The site on this transglutaminase-like domain-containing protein from Mucorineae mixes greasy helix surfaces with loops bearing acidic side chains and backbone polar groups. A binder had to cover the nonpolar parts without leaving charges or hydrogen-bonding groups stranded away from water. All structures and outcomes here were computed, and none was checked by experiment.

Target sequence: MEVIPLQRLYDEAEAEESGSLEDSLVRRLLHWFKNDFFVWVNNAPCDYCSNTQTQSIGLGTPNAEDLKYGAHTIELYQCTTCRQVTRFPRYNDPGKLLETRRGRCGEWANCFALCCRAIGADARIVYDTTDHVWTEVYSEYEQRWIHCDSCEEA

Starting 69-residue minibinder: DKIFEKLFNELKEKIELYKSGKMSAREFLKEIKKIKKEVVKNFGEKSDYYLEFMFIYILEELLKFQRNQ

Predicted complex (target, then binder):
């Protein structure tokens, strides 16, 4: 499994000289995860020619591997140039997401929460009634849950 | 390093308590934080090396645990 740049993140967190090294580390992890690690996907780029101009053509049928990693929804995208169809499985397994490193708010929140827990942060996944999903991390220093979202860095 | 080996063995014990249901998720995360603080205390500027090794181990163990649920 590829190593997260923890040495850099710890150095940056210590340099902040905040009242909480733990909170600073979570902020550094969040920044790295958003900007360097995870790729937001609206329409999946073509697997065959890399063209980003693809069109949704509905849903595919999950195969055994998709179901193994919790992908019950398979989006299908047709390339506007080569006309090939690319599958975008909506995985629900954070280990698989560490490999694919892409998705939307659900994939993002799932994968980020695992990373947070691995550094000892108390992370939870929050589901909104508007279909938005994010991670919250408890700060003992501030005595509250801190919002960690693909749209925000703090 | 004898000090790190002791701390790493403590980590492994806490992971097993968590996996077996004898320790809550919240208690487990609290224990991880304690061990990390001891690594920082004992190793100073060299702590990042040991913390990274522990992080990878924890990440893989939590993933295995989640997959077996």
């Amino acid at each position: 499994m590829e190593v997260i740049p923890l040495q850099r993140l710890y150095d940056e967190a210590e340099a902040e000289e905040s009242g909480s090294l733990e909170d600073s580390l979570v902020r550094r992890l969040l920044h790295w995860f958003k900007n360097d690690f995870f790729v937001w996907v609206n329409n999946a780029p073509c697997d065959y020619c890399s063209n980003t101009q693809t069109q949704s053509i509905g849903l595919g049928t999950p195969n055994a591997e998709d179901l193994k990693y919790g992908a019950h929804t398979i989006e299908l995208y047709q390339c506007t140039t080569c006309r090939q169809v690319t599958r975008f499985p909506r995985y629900n397994d954070p280990g698989k997401l560490l490999e694919t490193r892409r998705g939307r708010c659900g994939e993002w929140a799932n994968c980020f929460a695992l990373c947070c827990r691995a550094i000892g942060a108390d992370a939870r996944i929050v589901y909104d009634t508007t279909d938005h999903v994010w991670t919250e991390v408890y700060s003992e220093y501030e005595q509250r849950w801190i919002h960690c979202d693909s749209c925000e860095e703090a | 390093d004898k000090i790190f080996e002791k701390l790493f063995n403590e980590l492994k014990e806490k992971i097993e308590l968590y996996k077996s249901g004898k320790m809550s998720a919240r208690e487990f995360l609290k224990e991880i934080k304690k061990i990390k603080k001891e690594v920082v205390k004992n190793f100073g500027e060299k702590s990042d090396y040991y913390l990274e090794f522990m992080f990878i181990y924890i990440l893989e163990e939590l993933l295995k645990f989640q997959r077996n649920q």

In the starting model, binder helix 3 laid F55, I58, L59 and L62 around target A118, with L63 against target P94 and G95 and R67 paired with target D93. From helix 2, L29 touched target G120. Each mutant was made from the parent sequence, the best binder up to that point, and compared with it.

With Y49A and L62Y, the binder was less likely to bind, by the model, and no reliable pose emerged. Y49 had made no lasting contact, whereas L62 had rested on target R117 and A118. A bulkier, more polar ring may have fitted poorly there, though the mutations were not tested separately.

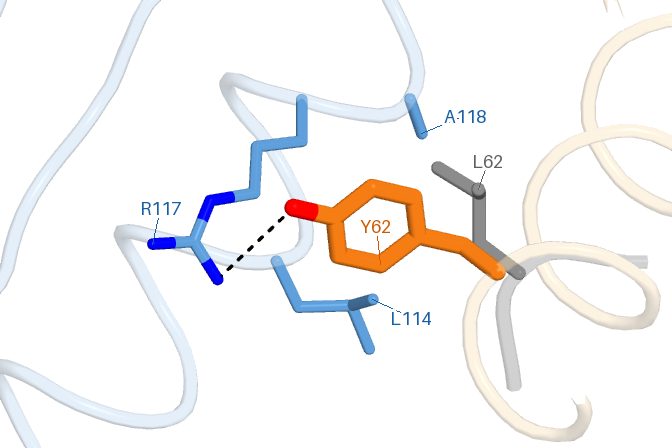
L62Y beside target L114, R117 and A118, with the old side chain gray, the new one orange and target residues blue. In every panel, a dashed line is a polar contact in that particular model; a bond that most other predictions lack is treated as absent in the text.

K33R with K36M greatly improved the modelled interface and became the parent sequence. Both lysines had only grazed the target. R33 lay against target G120, hydrogen-bonded to its backbone and formed a salt bridge with target E140, while M36 settled on target I119. Arginine's guanidinium can serve several polar partners at once, and methionine offers an uncharged chain to a greasy surface, so both plausibly helped.

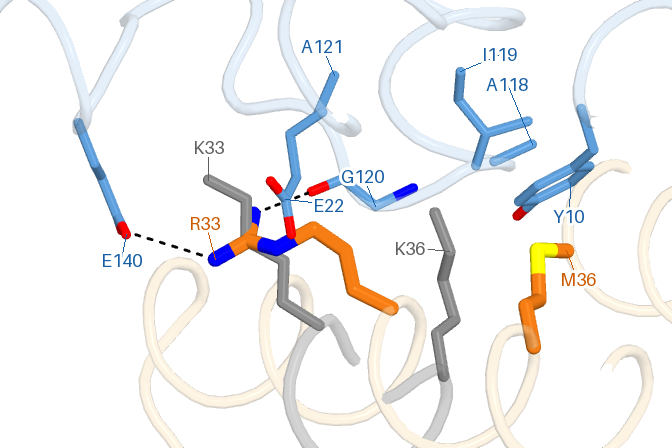
K33R and K36M with target residues including I119, G120 and E140.

The calculation strongly disfavored E45I with L59K, finding no dependable pose. E45 had merely brushed target Q7, but L59 had sat among target L98, L114 and A118. Placing a charge in that nonpolar patch was the likelier cause.

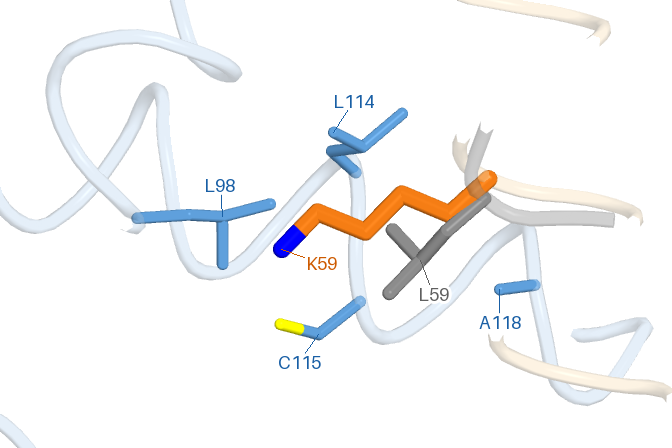
L59K laid onto the parent's pose, near target L98, L114, C115 and A118.

L29F and I32L together were favored, and both were carried forward. The ring at 29 kept leucine's contacts with target R117, G120 and D122 and added A121. L32 stayed on target G120 but lost the isoleucine's contact with I119. Elsewhere, binder R26 reached target Y138 and binder Q66 reached target P94, so broader coverage may explain the gain.

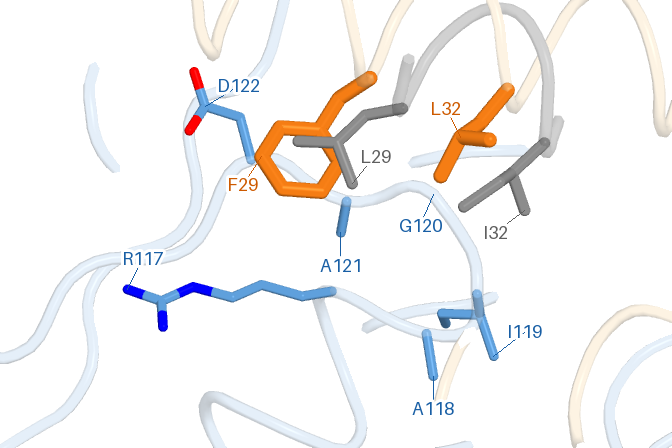
L29F and I32L along target residues R117 to D122.

The modelled interface deteriorated with L32I and Q66R. Either residue at 32 touched target G120, and R66 kept glutamine's contact with target P94 while adding hydrogen bonds to target N110 and the N92 backbone. The contacts did not explain the decline; extra hydrogen bonds were no guarantee of a better design.

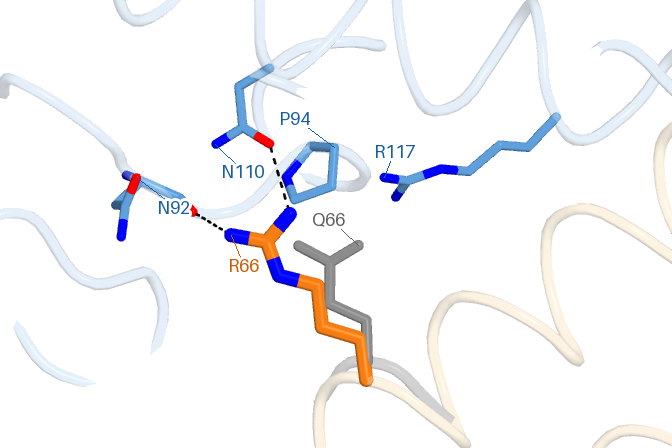
Q66R with target N92, P94, N110 and R117.

A25R with I58L was much less likely to bind, by the model. R25 formed a salt bridge with target D122, which alanine had scarcely reached, and L58 still touched target A118. However, binder F55 lost target I119, and binder Q66 lost target P94. Disturbed packing along helix 3 may have outweighed the new charge pair.

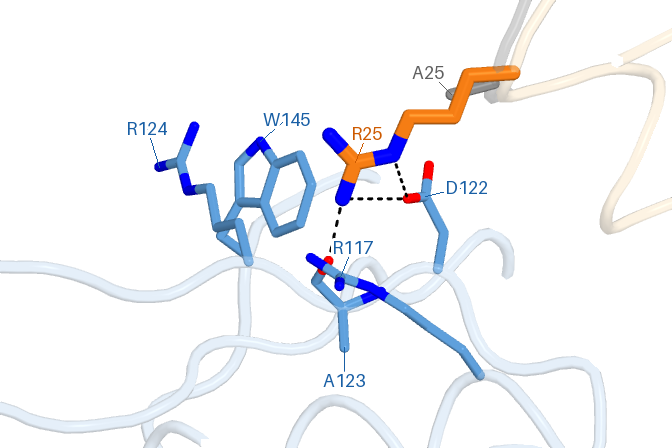
A25R near target R117, D122, R124 and W145.

Combining F29Y, R33H and L59F made the modelled interface far worse. The binder shifted, and Y29 kept target G120 but exchanged R117, A121 and D122 for E22. H33 lay on target Y10 and L21, without arginine's backbone hydrogen bond to G120 or its salt bridge, which in this parent was to E22. F59 touched more of the target than leucine had, adding P94, G95 and C115, but its bulk may have helped displace the binder.

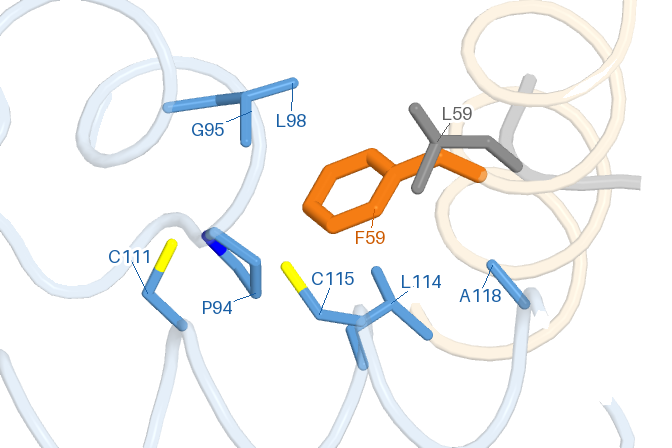
L59F among target P94, G95, L98, L114, C115 and A118.

I58V with L59M was also heavily disfavored. V58 still met target A118, and M59 retained target L98, L114 and A118, while binder Q66 slipped off target P94. These small contact changes left the large decline unexplained, although side-chain shape may have mattered.

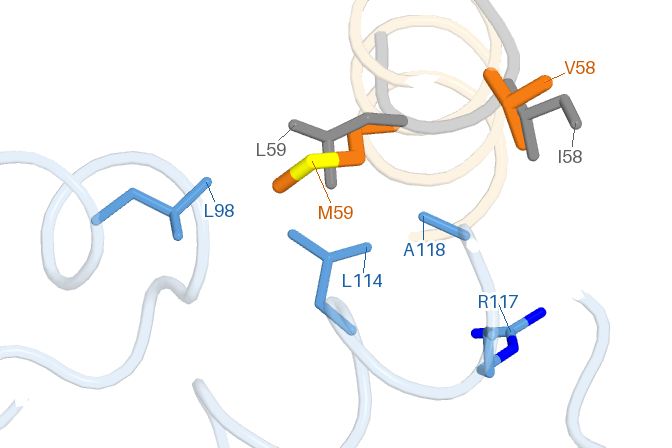
L59M and I58V against target L98, L114, R117 and A118.

For F29L with M36K, the modelled interface deteriorated sharply. The restored lysine had no stable partner where methionine had covered target I119, and L29 reached only target E22 and G120. Binder L32 and R33 both lost target G120, including the backbone hydrogen bond, suggesting that helix 2 had lost its seating.

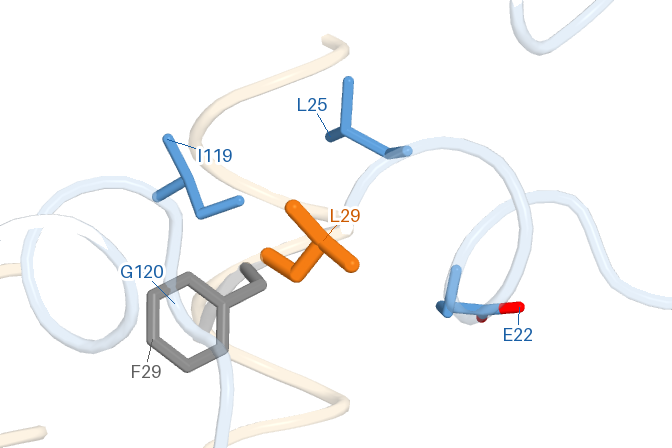
F29L with the old binder laid onto the new pose, near target E22, L25, I119 and G120.

The triple mutant F55K, I58Q and L63F was far less likely to bind, by the model, and had no trustworthy pose. F55 had covered target I4, L6, A118 and I119, I58 had met A118, and L63 had lain on P94 and G95. Polar groups at 55 and 58 probably spoiled the greasy face, though the larger residue at 63 could have contributed.

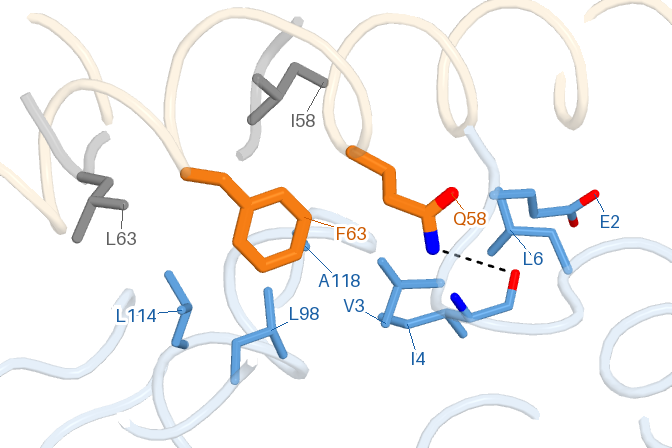
L63F and I58Q, with target residues including I4, L6, L98, L114 and A118.

A25L, D48P and L63Y were strongly disfavored as a set, again without a reliable pose. A25 had been near target D122, D48 against target Q7, and L63 against target P94 and G95. Proline might have distorted helix 3, or tyrosine might have been too large for leucine's place.

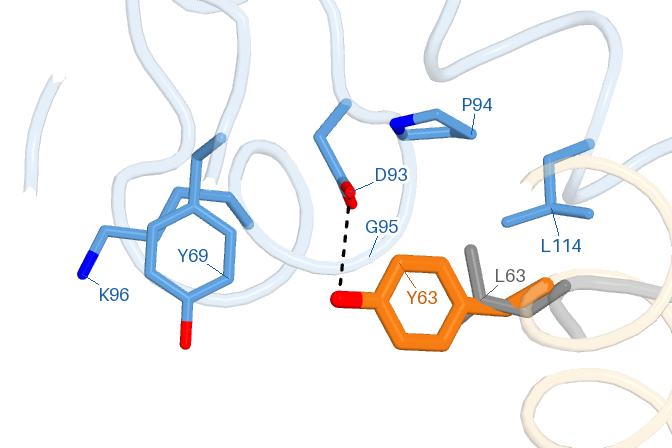
L63Y near target Y69, D93, P94, G95, K96 and L114.

I58T with L59D caused a large deterioration of the modelled interface and left the pose uncertain. The original residues had covered target A118 and, from position 59, L98 and L114. Burying a hydroxyl and a carboxylate there would probably cost hydration with little in return.

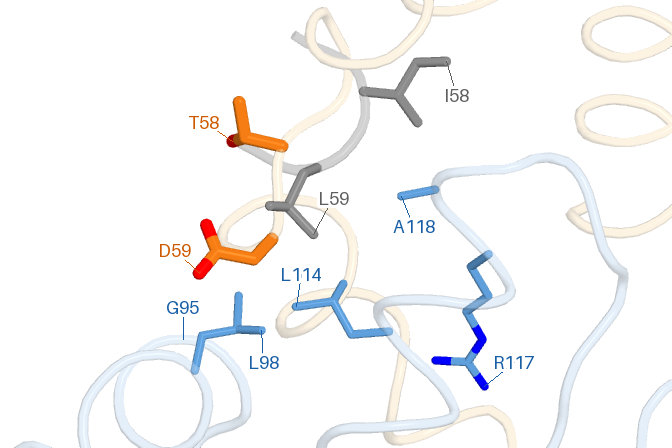
L59D and I58T laid onto the parent's pose, near target L98, L114, R117 and A118.

The modelled interface improved with F43V and L59I, and this mutant became the parent sequence. Neither residue at 43 made lasting target contact, and I59 kept leucine's partners, target L98, L114 and A118. The gains lay elsewhere: binder V40 met target Y10, binder L51 met target L6, and binder S47 hydrogen-bonded to target Q7. Either mutation might have let the helices settle differently.

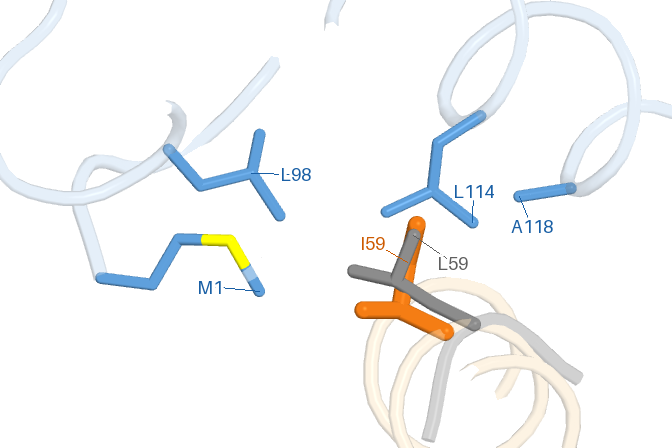
L59I with target M1, L98, L114 and A118.

F29L, E52D and F55I made the binder more likely to bind, by the model, and all were kept. L29 held target R117, G120 and D122, and D52 stayed on target V3. I55 gave up the ring's contacts with target C115 and I119 but gained V3. Binder M36 spread onto target L6 and Y10, and binder I56 onto V3, although I59 lost target L98 and L114. The smaller residue at 55 may have allowed closer packing near the target's N-terminus. Since F29L appeared here too, its earlier poor showing probably reflected M36K or the surrounding sequence.

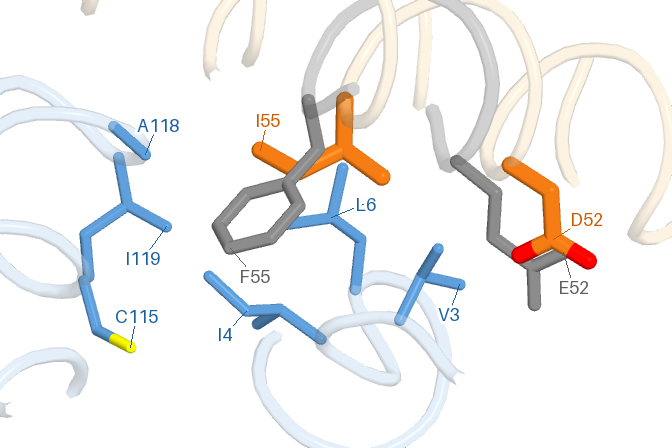
F55I and E52D with target V3, I4, L6, C115, A118 and I119.

The calculation went heavily against R33M with L51K. Methionine lay on target Y10 and could replace neither arginine's hydrogen bond to the G120 backbone nor its salt bridge with E140. K51 only skimmed target Q7, where leucine had covered L6 and Q7. A polar anchor and a greasy contact were thus lost together, and either could have mattered.

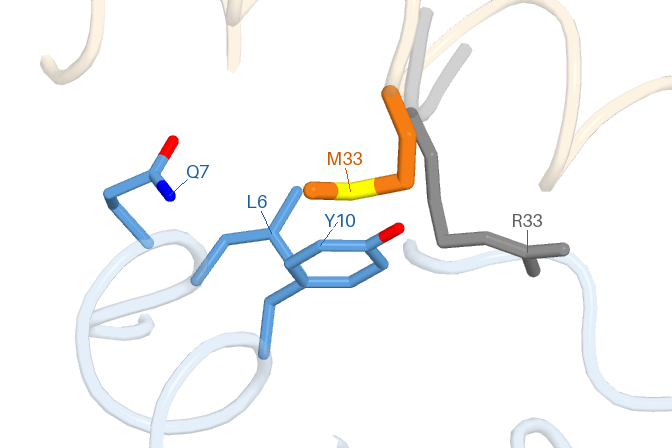
R33M with the old binder laid onto the new pose, near target L6, Q7 and Y10.

L29Q with K30R was less likely to bind, by the model. Q29 kept leucine's partners and hydrogen-bonded to the backbone of target G120 and A121, while R30 formed a salt bridge with target E140 that lysine had lacked. Meanwhile, binder V40 lost target Y10 and binder I55 lost target L6. The polar gains may not have repaid the lost nonpolar packing.

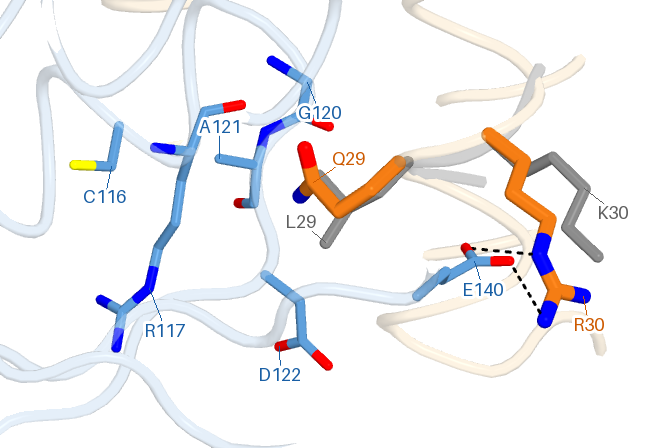
L29Q and K30R near target R117, G120, A121, D122 and E140.

With R33P and I58S, the modelled interface deteriorated severely, and no convincing pose was found. Proline removed the arginine that had engaged target G120 and E140 and probably strained helix 2. Serine put a small polar group where isoleucine had covered target A118.

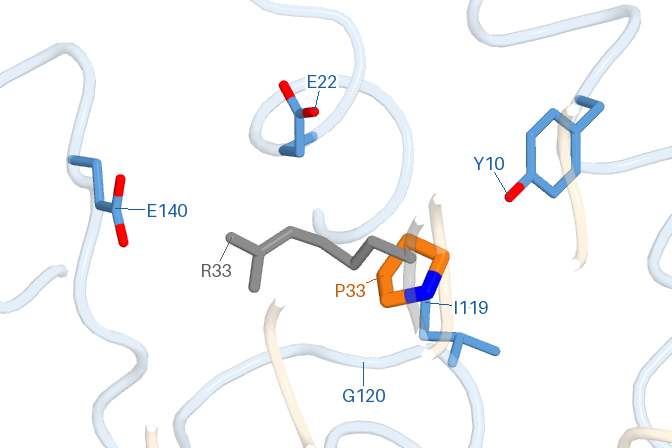
R33P laid onto the parent's pose, near target Y10, E22, I119, G120 and E140.

The best design carried I32L, K33R, K36M, F43V, E52D, F55I and L59I, with position 29 back at leucine. The calculation favored it far above the starting binder and gave it a confident interface.

Final sequence: DKIFEKLFNELKEKIELYKSGKMSAREFLKELRKIMKEVVKNVGEKSDYYLDFMIIYIIEELLKFQRNQ

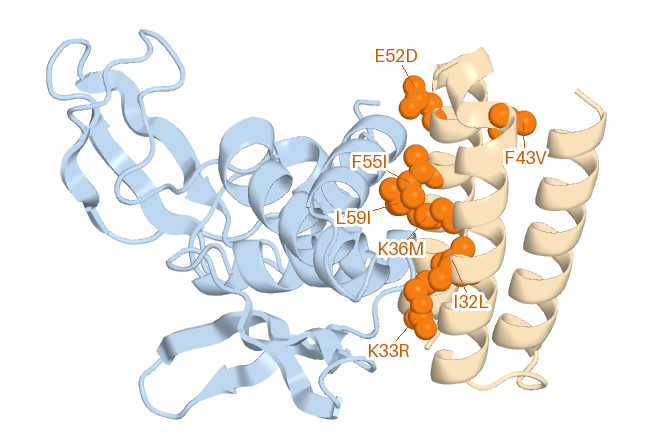
The final complex, with the target pale blue, the binder pale orange and side chains that differ from the start as orange spheres.

For this target, the predictions favor a continuous aliphatic face on binder helix 3: isoleucine at 55, 58 and 59 and leucine at 62 around target A118, leucine at 51 on target L6, and leucine at 63 on target P94 and G95. On helix 2, they favor methionine at 36 over target L6, Y10 and I119, leucine or phenylalanine at 29 and leucine at 32 against target G120, and arginine at 33 to engage that glycine's backbone and a nearby glutamate. At the rim, binder R26 and R67 pair with target D122 and D93, though neither was varied.

Because mutations always came in groups, the rules for single positions remain inferences. The predictions argue against charged or polar residues at 36, 51, 55, 58 and 59, aromatic rings at 59, 62 and 63, prolines in these helices, and replacing R33. Even conservative swaps at 58 appeared only in disfavored mutants, and extra polar contacts at 25, 29, 30 or 66 did not suffice to improve the modelled interface.